# Designing a minibinder against the transcriptional antiterminator Rof

The target is the transcriptional antiterminator Rof from a Gammaproteobacteria bacterium.

Target sequence: MGSEYESIDCSTYSEYELAIIWRQRLRLRWRDEDDLDHLEIVRPMDLETLRGEEFLIAQTASKERLRVRLDHILQAITLPEEAPENHSERHQ

Starting binder sequence: MKKAIKAYLKMLKVHFGFSDEKLEETKERLEEVIKEMSKKEKLEFKKAGAKMGKVLKKLEKGEYSKSVKFSHRSAMRGLRPVKIKVLN

Predicted structure:
């Protein structure tokens, strides 16, 4: 029952895609398979589809690989880039 | 090819929030990237762009079915190599 995948809206999916392309960190809140909530800052790496279910692939601050089904993400907030201002190139 | 370029830019506006000014800059970069594409790469861009155009029209009409969402994902993945070259 709680395992049936429910696809997320296109705008939210697009935000993950953009965060991957621009290498932006996310403050991610998700519920794991044991129904426990987590809150971490992660770097999204990819979006994966397997058997009709969609997953965010991300790296945690401790360099662990995280794989979360998109409909189990409770909150995702894109964090601003903290690059020094003396860089000659800016993102975008 | 013009339809695919139009669909790509609309995707950036609708889903990535690009301003008109940024869209014009991005169009110039996209045209440069297209010039470097092989014939096969151009065909793949046209196919993914056409799919994105159809998806965007359905979304404008309020169609949010599972099939529309997955078509959106397919088009997004197909455009990813171009997005990386153009946006980075």
């Amino acid at each position: 029952m709680g395992s049936e995948y429910e696809s997320i809206d296109c705008s939210t999916y697009s935000e993950y895609e953009l965060a991957i392309i621009w290498r932006q960190r996310l403050r991610l809140r998700w519920r794991d398979e044991d129904d426990l909530d987590h809150l971490e800052i992660v770097r999204p790496m990819d979006l994966e589809t397997l058997r009709g279910e969609e997953f965010l692939i991300a790296q945690t601050a401790s360099k662990e690989r995280l794989r979360v089904r998109l409909d189990h993400i409770l909150q995702a907030i894109t964090l601003p880039e903290e690059a020094p201002e003396n860089h000659s190139e800016r993102h975008q | 090819m013009k339809k695919a370029i139009k669909a790509y830019l609309k995707m950036l506006k609708v889903h990535f929030g690009f301003s008109d000014e940024k869209l014009e800059e991005t169009k110039e970069r996209l045209e440069e990237v297209i010039k470097e594409m092989s014939k096969k790469e151009k065909l793949e861009f046209k196919k993914a762009g056409a799919k994105m155009g159809k998806v965007l029209k359905k979304l404008e009409k309020g169609e949010y079915s599972k099939s529309v969402k997955f078509s959106h994902r397919s088009a997004m993945r197909g455009l990813r190599p171009v997005k990386i070259k153009v946006l980075n």

Every structure and outcome described here is predicted by a model, and none comes from an experiment.

## 1. K83M

The starting design is our first reference. In its fourth helix, K83 lies against target E17 and I21 and forms a salt bridge with E17. What happens when methionine takes its place?

Prediction: The substitution is expected to enhance affinity. M83 gives up the salt bridge but still touches both residues, and its nonpolar side chain probably suits I21 better. This variant becomes the reference.

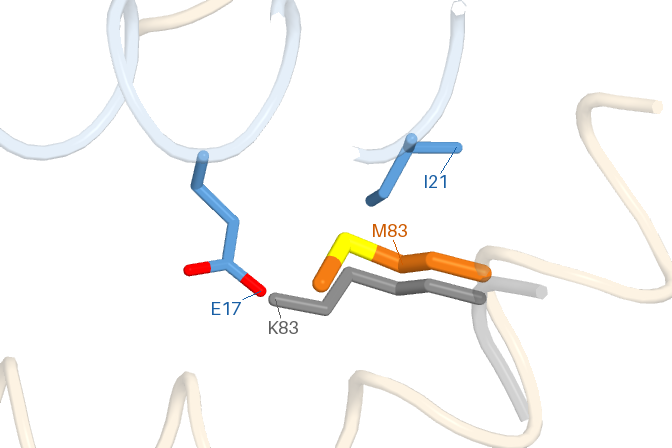
K83M beside target E17 and I21, with the old side chain gray, the new one orange and target residues blue. Only one of the repeated predictions is pictured each time, with dashes for its possible hydrogen bonds; some don't hold up in repeat predictions, and the text doesn't count them.

## 2. L59I and L87I

Binder L59, in helix 3, touches target C10. L87, in helix 4, rests on target W22 and makes a backbone hydrogen bond with it. Can isoleucine stand in for both leucines?

Prediction: The pair is expected to reduce affinity sharply, so the reference stays. I59 still meets C10, and I87 touches I21 and W22, but the backbone bond is gone. Isoleucine branches closer to the backbone and may fit these helices less well, though neither substitution can be blamed alone.

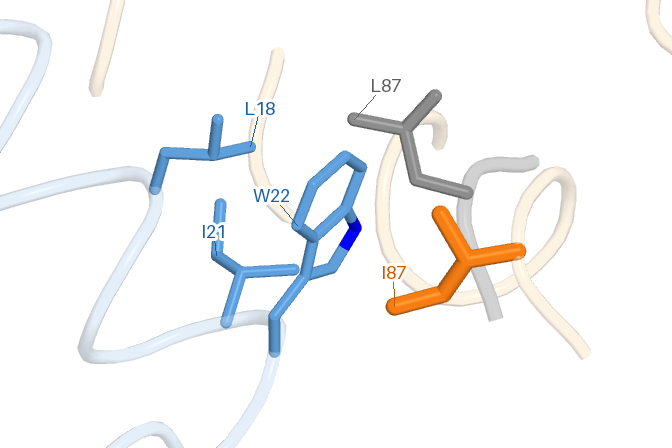
L87I with target L18, I21 and W22.

## 3. R80N

From helix 4, binder R80 forms salt bridges with target E17 and D46. Will a shorter, neutral side chain serve?

Prediction: Expect reduced affinity, and the reference keeps R80. N80 hydrogen-bonds to E17 but loses the salt bridges. Spanning these acids probably takes both length and positive charge.

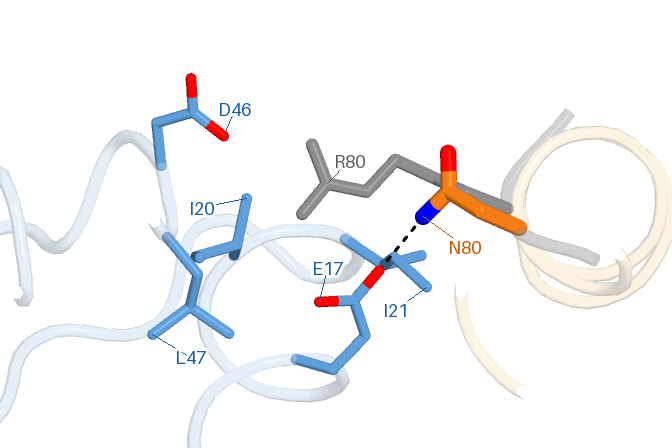
R80N with target E17, D46 and neighboring residues.

## 4. M76H and N88Q

Binder M76, in helix 4, sits against target S14 and E17, while N88, at the chain's end, hydrogen-bonds to the backbone of target I21. What do histidine and glutamine bring?

Prediction: Affinity is expected to stay about the same, and neither substitution is kept. H76 adds contact with Y13 and a hydrogen bond to S14, while Q88 retains its bond and leans on I21. Binder H15 loses its own bond to S14 and M83 leaves E17, so gains and losses may cancel.

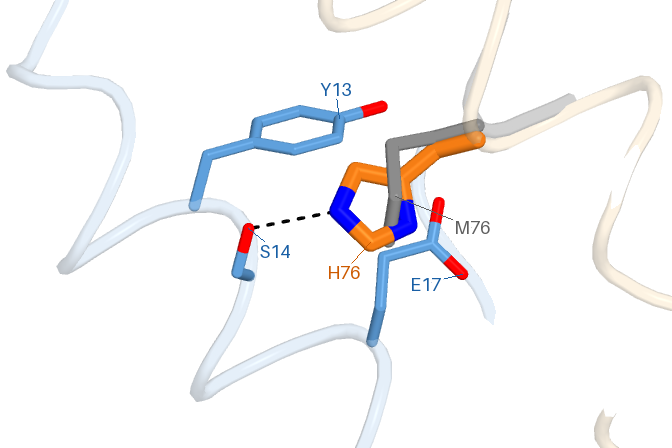
M76H with target Y13, S14 and E17.

## 5. R73M

Binder R73, in helix 4, hydrogen-bonds to the backbone of target I8, lies along Y13 and E54, and forms a salt bridge with E54. How does methionine fare here?

Prediction: It is expected to reduce affinity greatly, leaving the reference in place. M73 still touches Y13 and E54 but makes neither the hydrogen bond nor the salt bridge. Unlike position 83, this site appears to depend on a charged tip that donates hydrogen bonds.

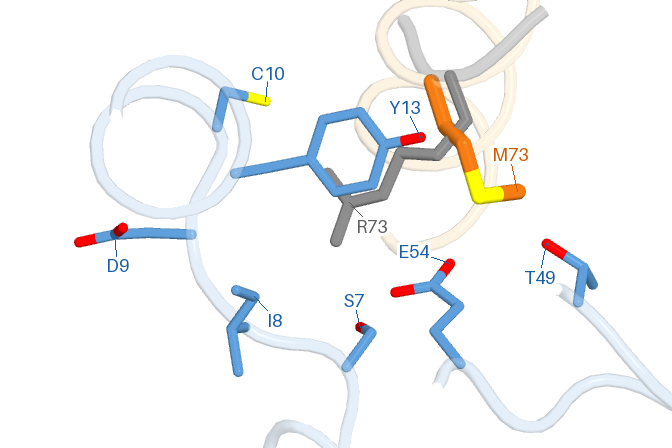
R73M among target residues including I8, Y13 and E54.

## 6. R77Y and R80L

In the reference, helix 4 residue R77 only grazes target L47, while R80 pairs with target E17 and D46. What follows from substituting tyrosine and leucine?

Prediction: A large reduction in affinity is expected, and the reference stands. The model cannot place this variant reliably, so its contacts are unknown. Removing two positive charges beside an acidic patch is a plausible cause, but their separate shares are unclear.

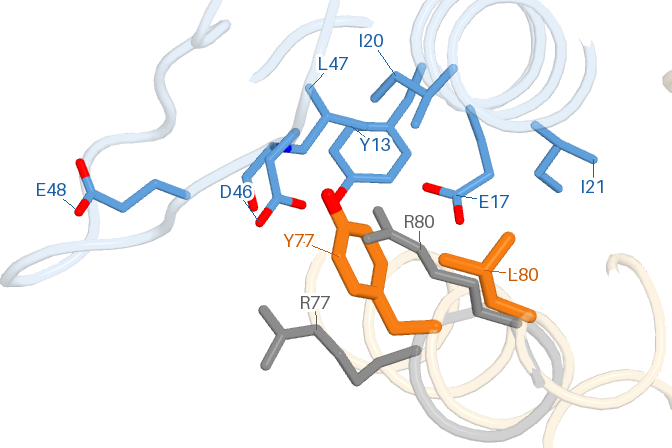
R77Y and R80L laid onto the reference pose, near target E17, D46 and L47.

## 7. K42R

Binder K42, in helix 3, has no lasting contact with the target. Does arginine make a difference?

Prediction: Expected affinity is essentially unchanged, so K42 remains. R42 preserves the charge and also stays clear of the target. Elsewhere, binder I84 comes to touch target I21, without evident benefit.

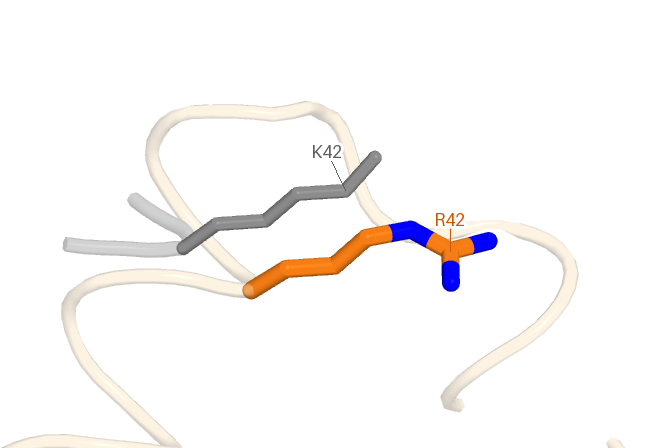
K42R, with no target residue close enough to draw.

## 8. K69E

Binder K69, in helix 4, hydrogen-bonds to target S7, including its backbone, and rests against S7 and I8. What does reversing the charge do?

Prediction: Glutamate is expected to reduce affinity and is not adopted. E69 keeps a hydrogen bond to S7 but loses the backbone bond and the close fit along this loop. Nearby target D9 may also repel it.

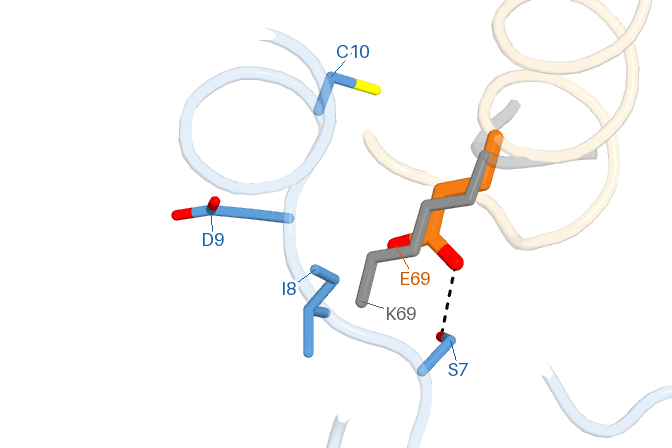
K69E beside target S7, I8, D9 and C10.

## 9. R73Y and R80N

Binder R73 engages target I8, Y13 and E54, and R80 links target E17 and D46. How does the binder respond to tyrosine and asparagine together?

Prediction: This variant is expected to reduce affinity severely, and the reference holds. The binder adopts a different pose, with Y73 against target L18 and W22 and N80 against S11. R80N alone costs less, which suggests that replacing R73 adds to the loss.

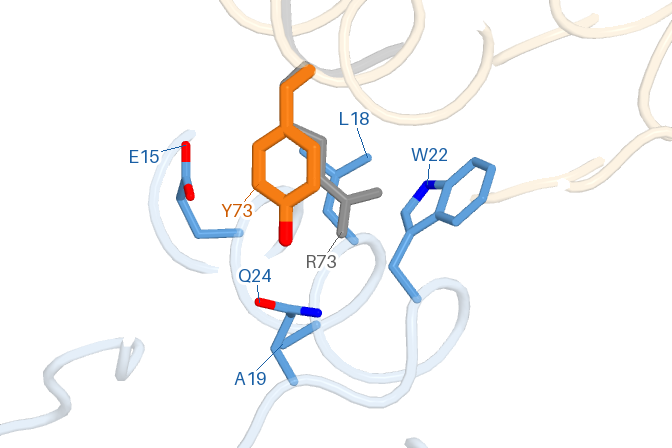
R73Y, with the old binder laid onto the new pose, near target L18 and W22.

## 10. F16Y and E28K

Binder F16, in helix 1, touches target S14 and L18, while E28, in helix 2, has no consistent target contact. What comes of adding a hydroxyl to one and reversing the other's charge?

Prediction: Together they are expected to enhance affinity, and both enter the reference. Y16 keeps the ring contacts, reaches E15 and hydrogen-bonds to the backbone of S14. K28 stays off the target, though its charge could complement the acidic surface from a distance. Either substitution may be responsible.

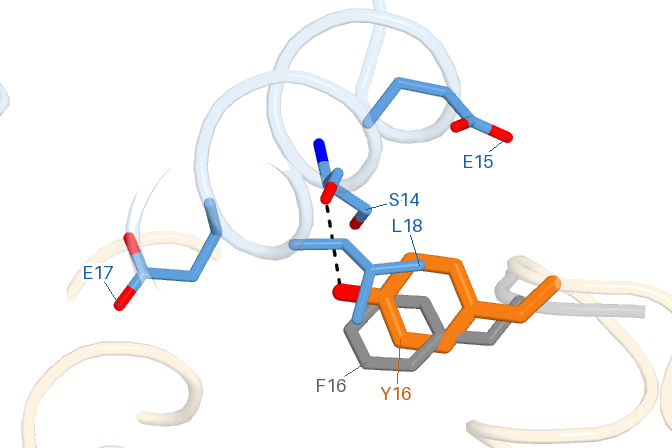
F16Y with target S14, E15, E17 and L18.

## 11. K22N and R73I

Binder K22, in helix 2, just brushes target W22, and R73 holds its contacts with target I8, Y13 and E54. What should we expect from asparagine and isoleucine?

Prediction: Affinity is expected to fall steeply, so both are set aside. No dependable binding arrangement emerges. Given the R73M result, losing the arginine is the likelier cause, although K22N is not tested alone.

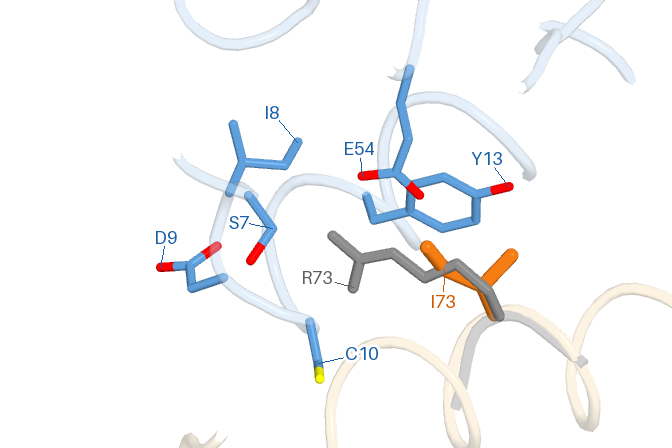
R73I laid onto the reference pose, near target I8, Y13 and E54.

## 12. Y64N

Binder Y64 sits in a loop and makes no persistent contact with the target. Does its ring matter?

Prediction: The substitution is expected to leave affinity much as it is, and the reference retains Y64. N64 does not engage the target either, so the interface seems to ask little of this position.

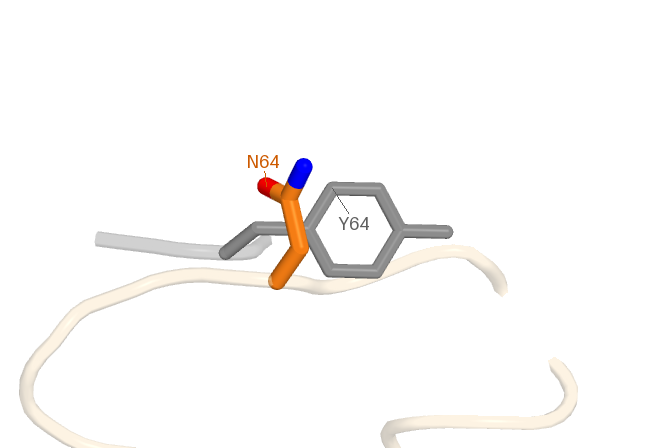
Y64N, with no target residue within drawing range.

## 13. H72N

In helix 4, binder H72 nestles against target C10 and Y13 and hydrogen-bonds to S14. Can asparagine, also polar, do the same job?

Prediction: A marked reduction in affinity is expected, and H72 stays. N72 touches only C10, while binder H15 and L59 both lose contact with that cysteine. The ring probably supplies shape as well as a hydrogen bond, helping to seat its neighbors.

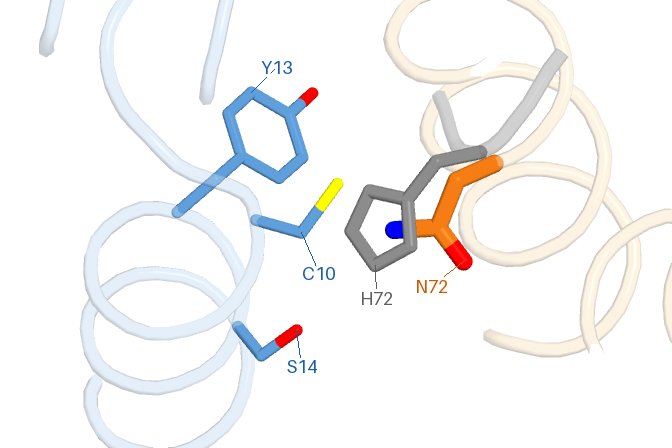
H72N with target C10, Y13 and S14.

## 14. L87K

Near the end of helix 4, binder L87 makes a backbone hydrogen bond with target W22. How does lysine behave there?

Prediction: Lysine is expected to reduce affinity, so it is dropped. K87 touches W22 without the backbone bond, and binder I84 and N88 lose their contacts with target I21. The isoleucine variant lacks this bond too, suggesting that leucine helps position the helix end.

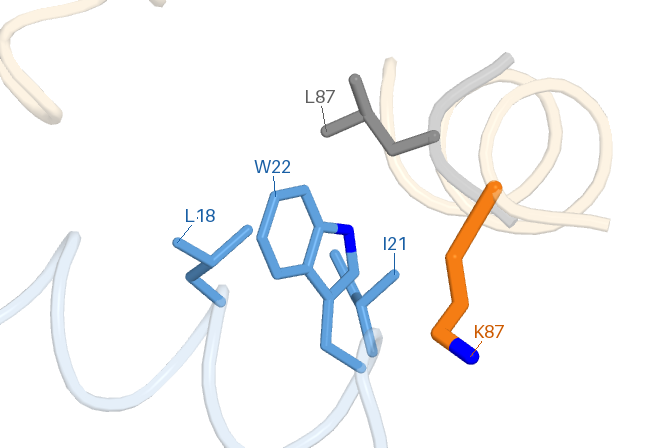
L87K with target L18, I21 and W22.

## 15. H15F

Binder H15, in helix 1, lies against target C10 and S14. What does a larger, nonpolar ring do?

Prediction: Phenylalanine is expected to enhance affinity and joins the reference. F15 keeps both contacts and extends to S11. It probably covers these small side chains more fully than histidine does.

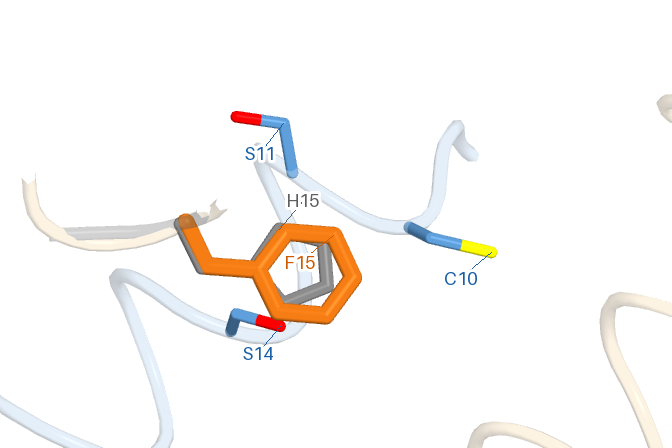
H15F with target C10, S11 and S14.

## 16. R73Q and R77K

Binder R73 engages target I8, Y13 and E54. In the current reference, R77 forms a salt bridge with target D46 and hydrogen-bonds to the backbone of L47. Can glutamine and lysine fill these roles?

Prediction: The combination is expected to reduce affinity drastically, and the reference is retained. The model finds no trustworthy placement for it. Glutamine lacks arginine's charge and reach, which may be explanation enough, so the effect of R77K alone remains open.

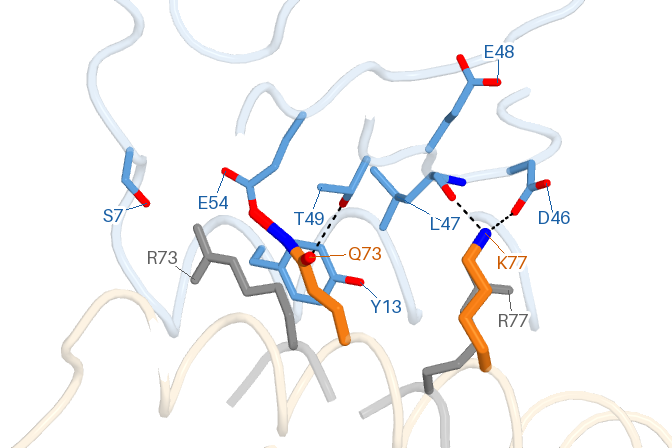
R73Q and R77K near target Y13, D46, L47 and E54.

## What the predictions favor

The best design is variant 15, carrying H15F, F16Y, E28K and K83M. Its interface is modelled with confidence, and its predicted affinity is far higher than that of the starting design.

Final binder sequence: MKKAIKAYLKMLKVFYGFSDEKLEETKKRLEEVIKEMSKKEKLEFKKAGAKMGKVLKKLEKGEYSKSVKFSHRSAMRGLRPVMIKVLN

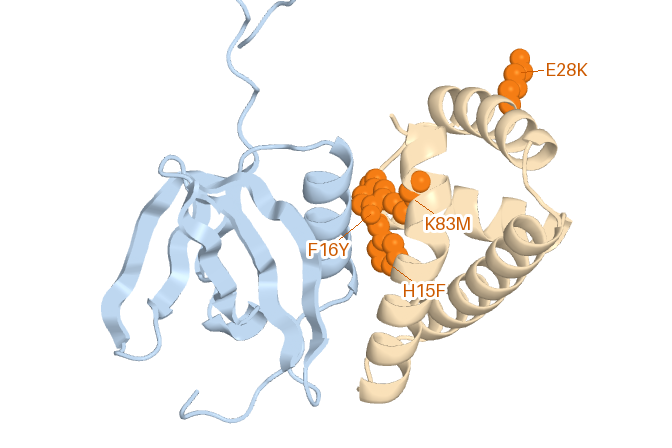
The whole final complex, with the target pale blue, the binder pale orange and side chains that differ from the start as orange spheres.

Binder helix 4 carries most of the interface, and the predictions favor long, positive side chains along it: K69 at the target's S7 loop, R73 between I8 and E54, and R80 spanning E17 and D46. R77 pairs with D46 as well, but is never changed alone. Position 72 favors histidine, whose ring fits against target C10 and Y13 while bonding to S14.

Around this polar center, the target appears to prefer rings and nonpolar side chains. Binder F15 covers C10, S11 and S14, and Y16 meets L18 while bonding to the S14 backbone, though its benefit cannot be separated from that of K28. Methionine suits position 83 beside target I21, and leucine suits position 87 beside W22. Positions 42 and 64, and 76 and 88 as a pair, tolerate the substitutions tried.

The predictions argue against replacing R73, shortening and neutralizing R80, making position 69 acidic, removing the ring at 72, or disturbing the backbone bond between binder L87 and target W22.